Side-chain swaps in a minibinder against a Pseudoalteromonas antitoxin

The target was the antitoxin Xre/MbcA/ParS-like toxin-binding domain-containing protein from Pseudoalteromonas.

Target sequence: MNVLQRAENRFDFLSIVSEEKVTKSSDPLSEIDFIHNGVTKAGVLALAETLHWDKKLIAENLDITVHFLMRNKSKRLNKHLSENVLDIARLAQFGVEYFDNIDSFNYWLDNPSIELNGDSPRNYMNSILGRLLIKQTVNKLRYGYTV

Starting binder sequence: DDEDDADLDDLDDDQEILFLYMVDLAEAGASMREVRRYERYSPFGRRLIRAGMTRRDQREIMRKVRRLLRRHRR

All structures and effects on binding described here were computed, and none was measured.

Round 1 made the swap L20Y in helix 2 of the starting binder, and predicted affinity rose sharply. Leu20 had rested against the target's His67 and Phe68. Tyr20 kept both contacts and also reached Thr65 on the target. A broad aromatic ring probably covered this patch, which has two rings of its own, more fully than leucine could. The variant became the template, the design on which further swaps were made.

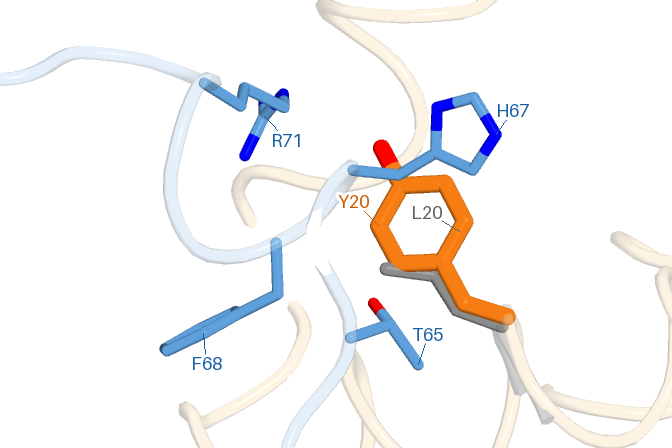
L20Y with the old side chain in gray, the new one in orange, and target residues Thr65, His67, Phe68 and Arg71 in blue. Only one of the repeated predictions is pictured each time, with dashes for its possible hydrogen bonds; a bond that most other predictions lack is treated as absent in the text.

Round 2 tried I17L, one turn earlier in helix 2, and the variant was expected to be a much weaker binder. Ile17 had made nonpolar contacts with the target's Ile64 and Phe68. With leucine there, the binder could not be placed reliably on the target. The two side chains match in size and differ in branching, which suggested that this site depended on shape as well as hydrophobicity. Ile17 stayed.

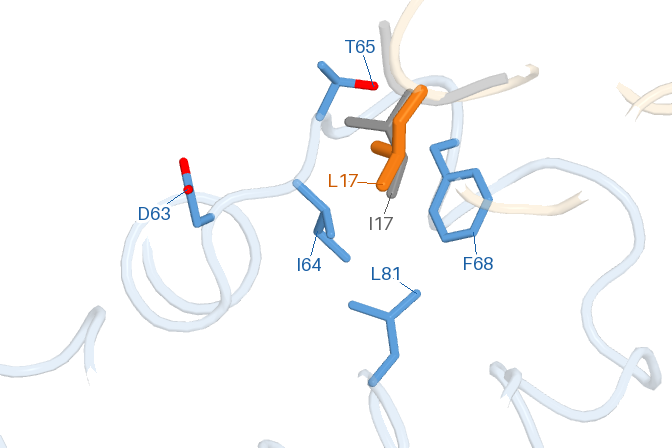
I17L beside target residues Asp63, Ile64, Thr65, Phe68 and Leu81.

In round 3, the double swap D9E/F44R scored below the template. In helix 1, Asp9 had formed a salt bridge with the target's Arg71, whereas the longer Glu9 found no lasting partner. In helix 4, Phe44 had leaned on the target's Asp63, and Arg44 replaced that contact with a salt bridge and a hydrogen bond to the same residue's backbone. The binder's Ile17 also picked up the target's Leu81. Losing the bridge to Arg71 may have outweighed these gains, but the swaps were not tested separately. Neither was kept.

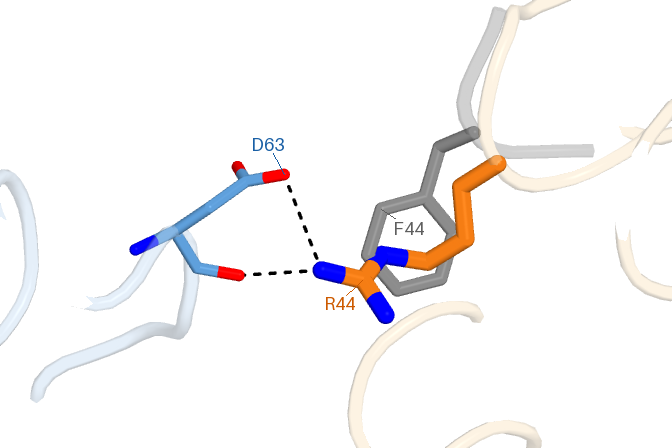
F44R next to the target's Asp63.

Round 4 put L8D into helix 1, a swap predicted to impair binding severely. Leu8 had lain against the target's Arg71, and the aspartate variant gave no trustworthy bound structure. An acid might seem a natural partner for arginine, but arginine also offers a hydrocarbon stem and a flat face for packing. The short, charged aspartate probably could not cover that surface as leucine had, and the template was left unchanged.

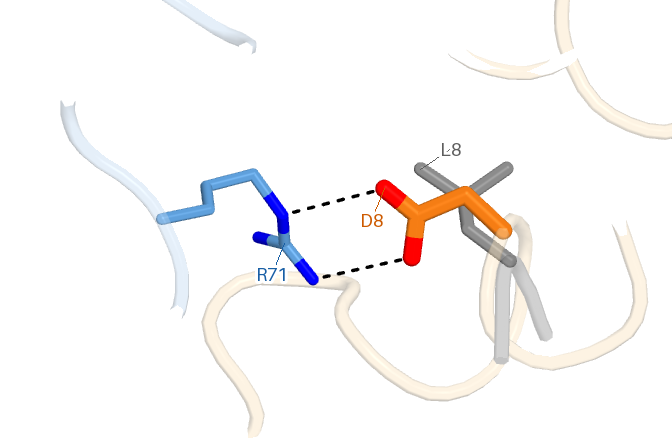
L8D next to the target's Arg71.

With E16K in round 5, predicted affinity fell steeply. Glu16, in helix 2, had touched the target's Phe68 and Arg71 and formed a salt bridge with the latter. The lysine variant had no dependable binding mode from which to read new contacts. Reversing the charge would remove the bridge and bring a cation up to a basic surface, a likely reason for the drop. Glu16 was retained.

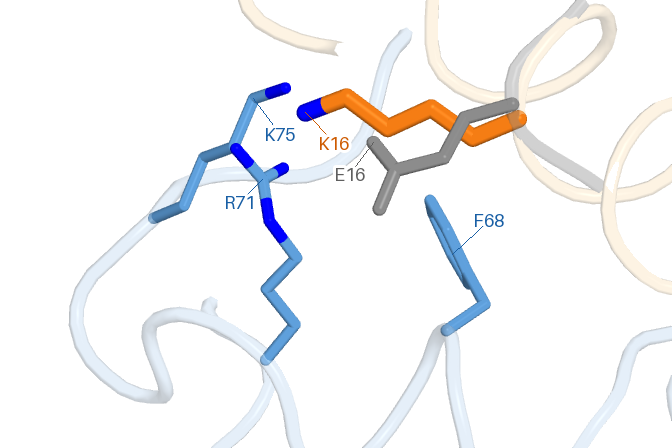
E16K laid onto the template's pose, with target residues Phe68, Arg71 and Lys75.

Round 6 tested D13R, also in helix 2, and it scored far below the template. Asp13 had paired with the target's Lys75, hydrogen-bonded to the backbone of its Asn78, and sat against its Phe68, Asn78 and Leu81. With Arg13, the modelled complex became uncertain. A small carboxylate can engage a lysine and a backbone amide together, while a long, positive arginine was probably a mismatch in both size and charge. The swap was dropped.

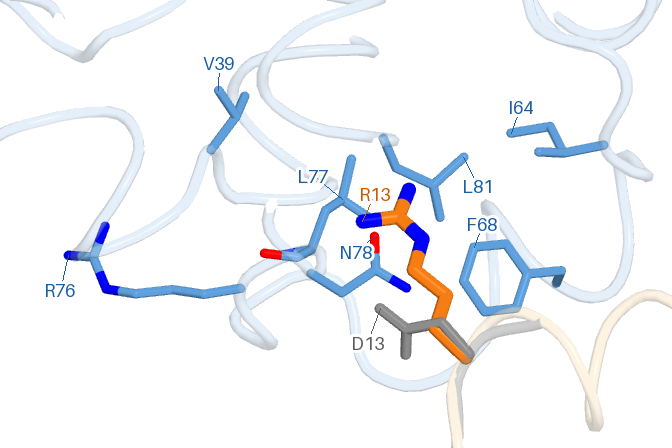
D13R laid onto the template's pose, among target residues including Phe68, Arg76, Leu77, Asn78 and Leu81.

Round 7 introduced Y21K in helix 2 and was predicted to improve binding. Tyr21 had hydrogen-bonded to the target's Asp63 and Ile64 backbone while resting on its Ile64 and Thr65. Lys21 instead formed a salt bridge with Asp63, hydrogen-bonded to that residue's backbone, and lay along Asp63 and Thr65. Contact with the target's Leu81 shifted from the binder's Asp13 to its Ile17. Here the positive charge met an acidic partner, which plausibly explained the gain. The new template carried Tyr20 and Lys21.

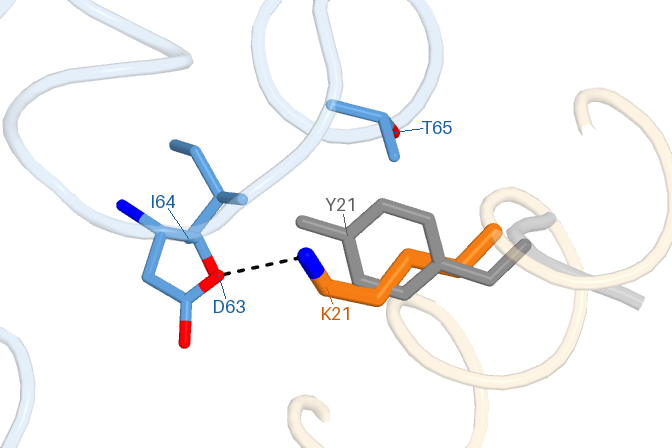
Y21K beside target residues Asp63, Ile64 and Thr65.

In round 8, D24E left predicted affinity essentially unchanged. Asp24, further along helix 2, had only grazed the target's Thr65 and His67. Glu24 made fuller contact with Thr65, but the extra reach with the same charge apparently added little. The template kept Asp24.

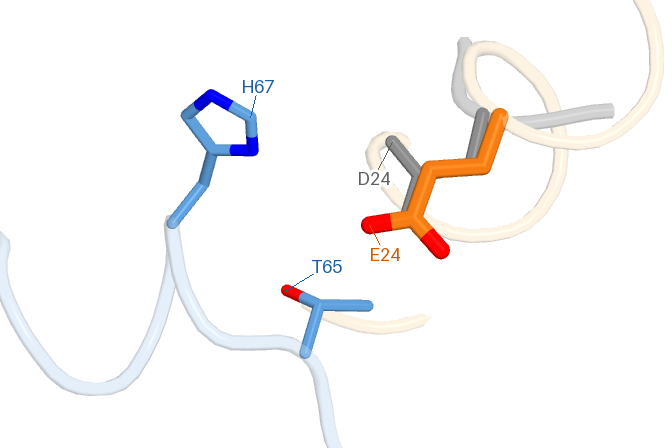
D24E near target residues Thr65 and His67.

Round 9 made L8K in helix 1, and predicted affinity was lower. Where Leu8 had packed against the target's Arg71, Lys8 brought a second positive charge close to it. Other binder residues also lost contacts with Arg71: the backbone hydrogen bond from Asp5, the salt bridge from Asp9 and the packing from Glu16. Repulsion probably contributed, but since aspartate had also fared badly, position 8 seemed to prefer a nonpolar side chain to either charge. Leu8 remained.

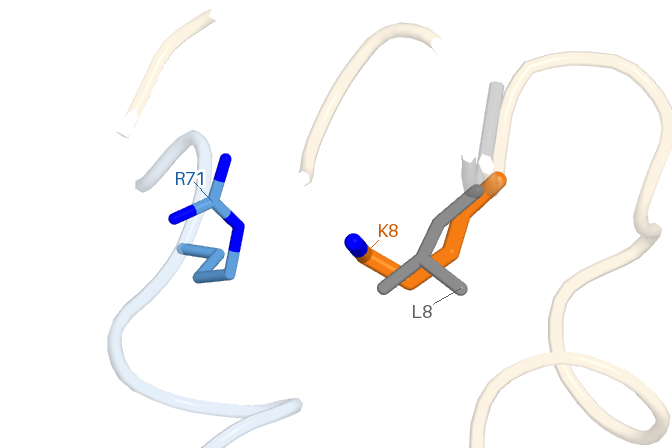
L8K alongside the target's Arg71.

The round 10 variant, I17M, was expected to be a far weaker binder. Ile17 had been nestled among the target's Ile64, Phe68 and Leu81, and no convincing complex emerged with methionine. Methionine and leucine are both hydrophobic, but both lack isoleucine's branch next to the backbone. The two results pointed to a close steric fit at this spot in helix 2, and the template kept its isoleucine.

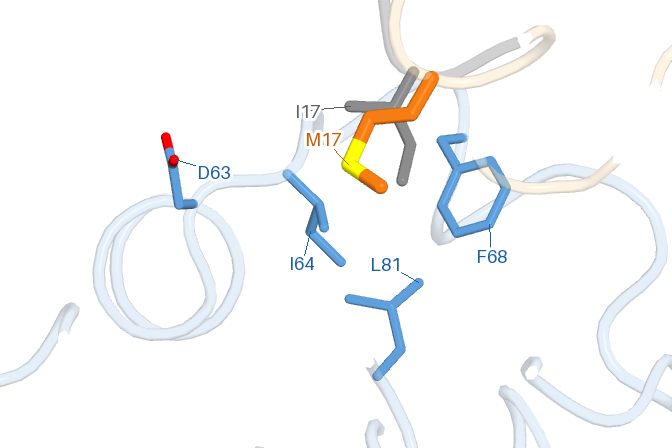
I17M among target residues Asp63, Ile64, Phe68 and Leu81.

Round 11 combined E16I/K21A in helix 2, and predicted affinity fell a long way. The swaps removed the side chains behind two salt bridges, from Glu16 to the target's Arg71 and from Lys21 to the target's Asp63. The variant's position on the target could not be established. Losing charge pairing on both sides of the hydrophobic contact was a plausible cause, although the share due to each swap was unknown. Both were discarded.

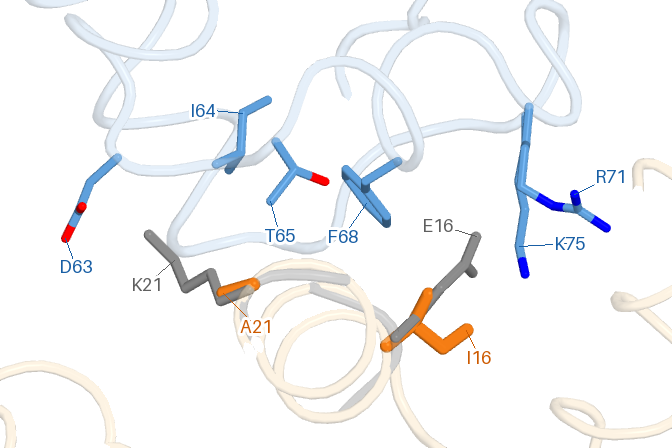
E16I/K21A with target residues Asp63, Ile64, Thr65, Phe68, Arg71 and Lys75.

In round 12, D14T was predicted to impair binding. Asp14, early in helix 2, had rested on the target's His80 and hydrogen-bonded to it. Thr14 only brushed the target's Asn78, and the binder's Glu16 stopped packing against the target's Arg71. Threonine can form hydrogen bonds, but its hydroxyl apparently could not stand in for the carboxylate at His80. Asp14 was kept.

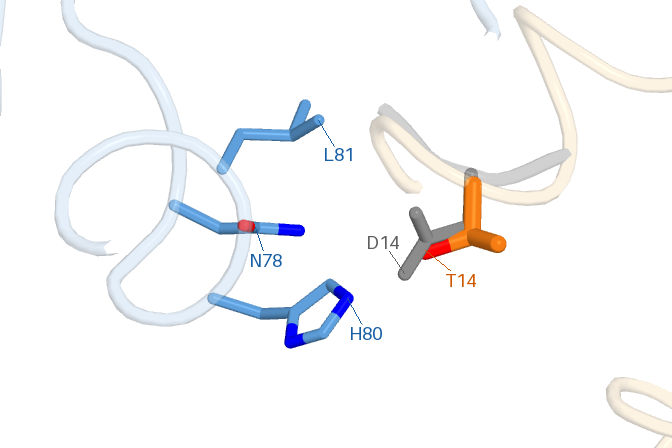
D14T near target residues Asn78, His80 and Leu81.

Round 13 tried Y20F, which scored about level with the template. Phe20 preserved the contacts of Tyr20 with the target's Thr65, His67 and Phe68, and also reached its Arg71. The hydroxyl therefore seemed dispensable, leaving the ring as the likely source of the gain in round 1. The template was unchanged.

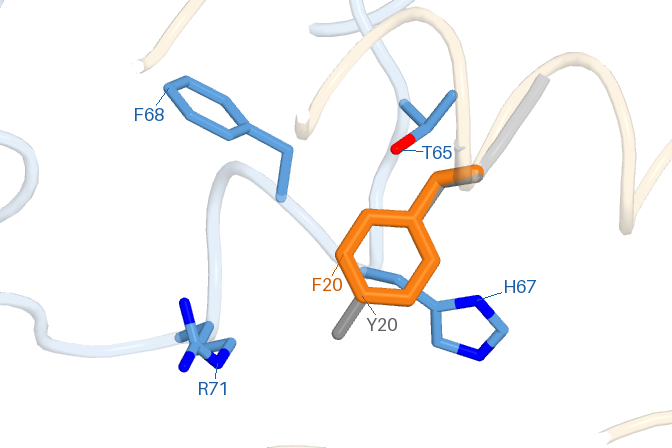
Y20F beside target residues Thr65, His67, Phe68 and Arg71.

Round 14 made Y20A at the same position, and predicted affinity was much lower. Ala20 still touched the target's Thr65 but no longer reached its His67 or Phe68. Position 20 thus ranked alanine and leucine well below the two aromatic residues, consistent with a need for broad coverage of this patch. Tyr20 stayed in the template.

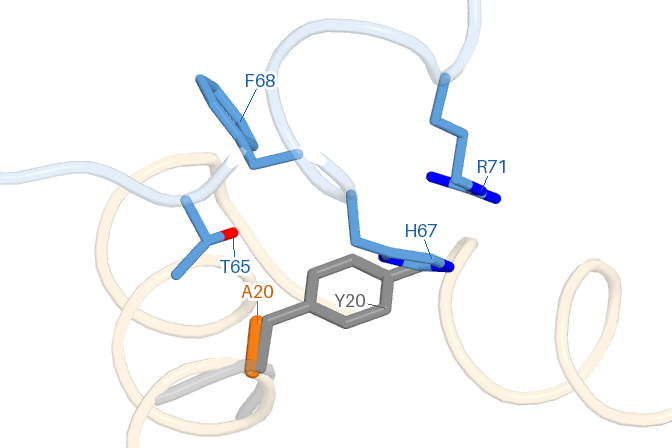
Y20A beside target residues Thr65, His67, Phe68 and Arg71.

In round 15, D5W in helix 1 gave what was expected to be a weaker binder. Asp5 had held the target's Arg71 through a salt bridge and a backbone hydrogen bond. Trp5 kept the backbone bond and lay against the arginine, but could not pair with its charge. The binder's Leu8 also came away from Arg71, and its Asp14 lost hold of the target's His80. The bulky ring may have unsettled the interface beyond its own site, and it was not carried forward.

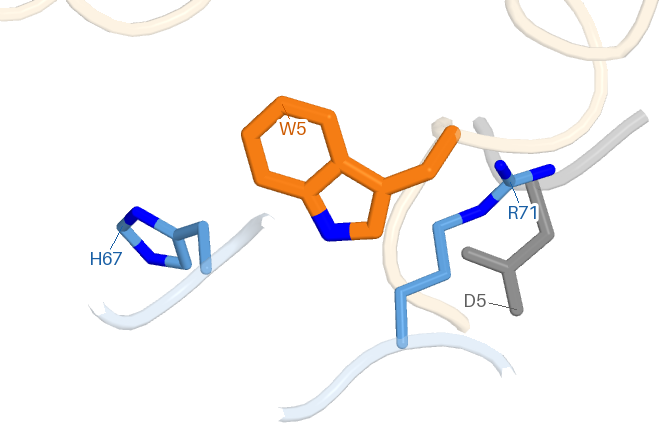
D5W near target residues His67 and Arg71.

Round 16 paired Y20F/L68Y, and predicted affinity rose. Phe20 again added the target's Arg71 to the contacts with Thr65, His67 and Phe68. In helix 5, the binder's Leu68 had made no consistent contact, and Tyr68 only skimmed the target's His67. Elsewhere on the binder, Asp24 gained a hydrogen bond to that histidine, Asp13 gained packing against the target's Asn78, and Asp5 lost its backbone hydrogen bond to Arg71. Because Y20F alone had made no clear difference on the same template, the gain appeared to depend on L68Y, alone or together with Phe20. Its faint direct contact did not explain the result, so the effect may have been indirect. Both swaps were kept.

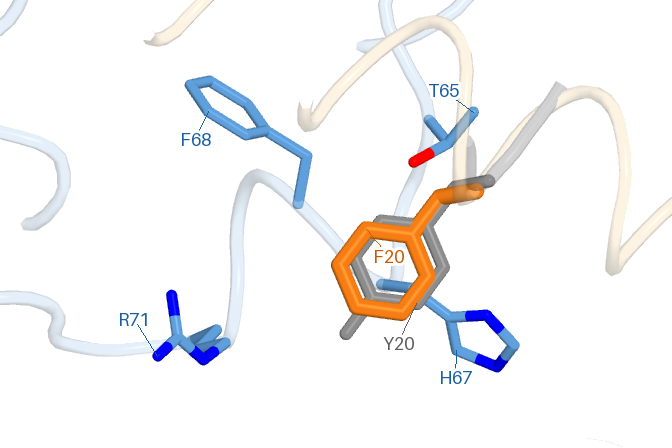
Y20F with target residues Thr65, His67, Phe68 and Arg71.

The round 16 variant was the best of the series. It differed from the starting binder by L20F/Y21K/L68Y, scored far above it, and had a confidently predicted interface.

Final binder sequence: DDEDDADLDDLDDDQEILFFKMVDLAEAGASMREVRRYERYSPFGRRLIRAGMTRRDQREIMRKVRRYLRRHRR

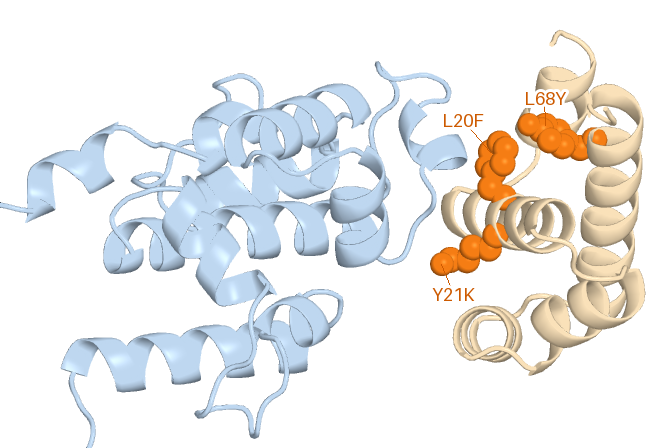
The whole final complex, with the target in pale blue, the binder in pale orange, and the side chains that differ from the start as orange spheres.

Overall, the predictions favored a binder whose helix 2 laid a closely fitting nonpolar center on the target's Phe68 and its neighbors. That meant isoleucine at position 17, against the target's Ile64, Phe68 and Leu81, and tyrosine or phenylalanine at position 20, across its Thr65, His67 and Phe68. Tyrosine at binder position 68 was favored alongside Phe20, for less clear reasons.

Around that center, the predictions favored charges matched to their local partners. The target's Arg71 was best surrounded by the binder's Asp5, Asp9 and Glu16 together with the nonpolar Leu8, while the target's Lys75 and Asn78 backbone suited the small, acidic Asp13. The target's Asp63 suited a positive partner, supplied by Lys21 and, in the final model, also by Arg47 of helix 4. Aspartate was preferred to threonine at binder position 14, although its contact with the target's His80 was not among those of the final model. The changes to avoid were positive charge at binder positions 8, 13 or 16, aspartate at 8, tryptophan at 5, a small or aliphatic side chain at 20, and even conservative replacements of Ile17.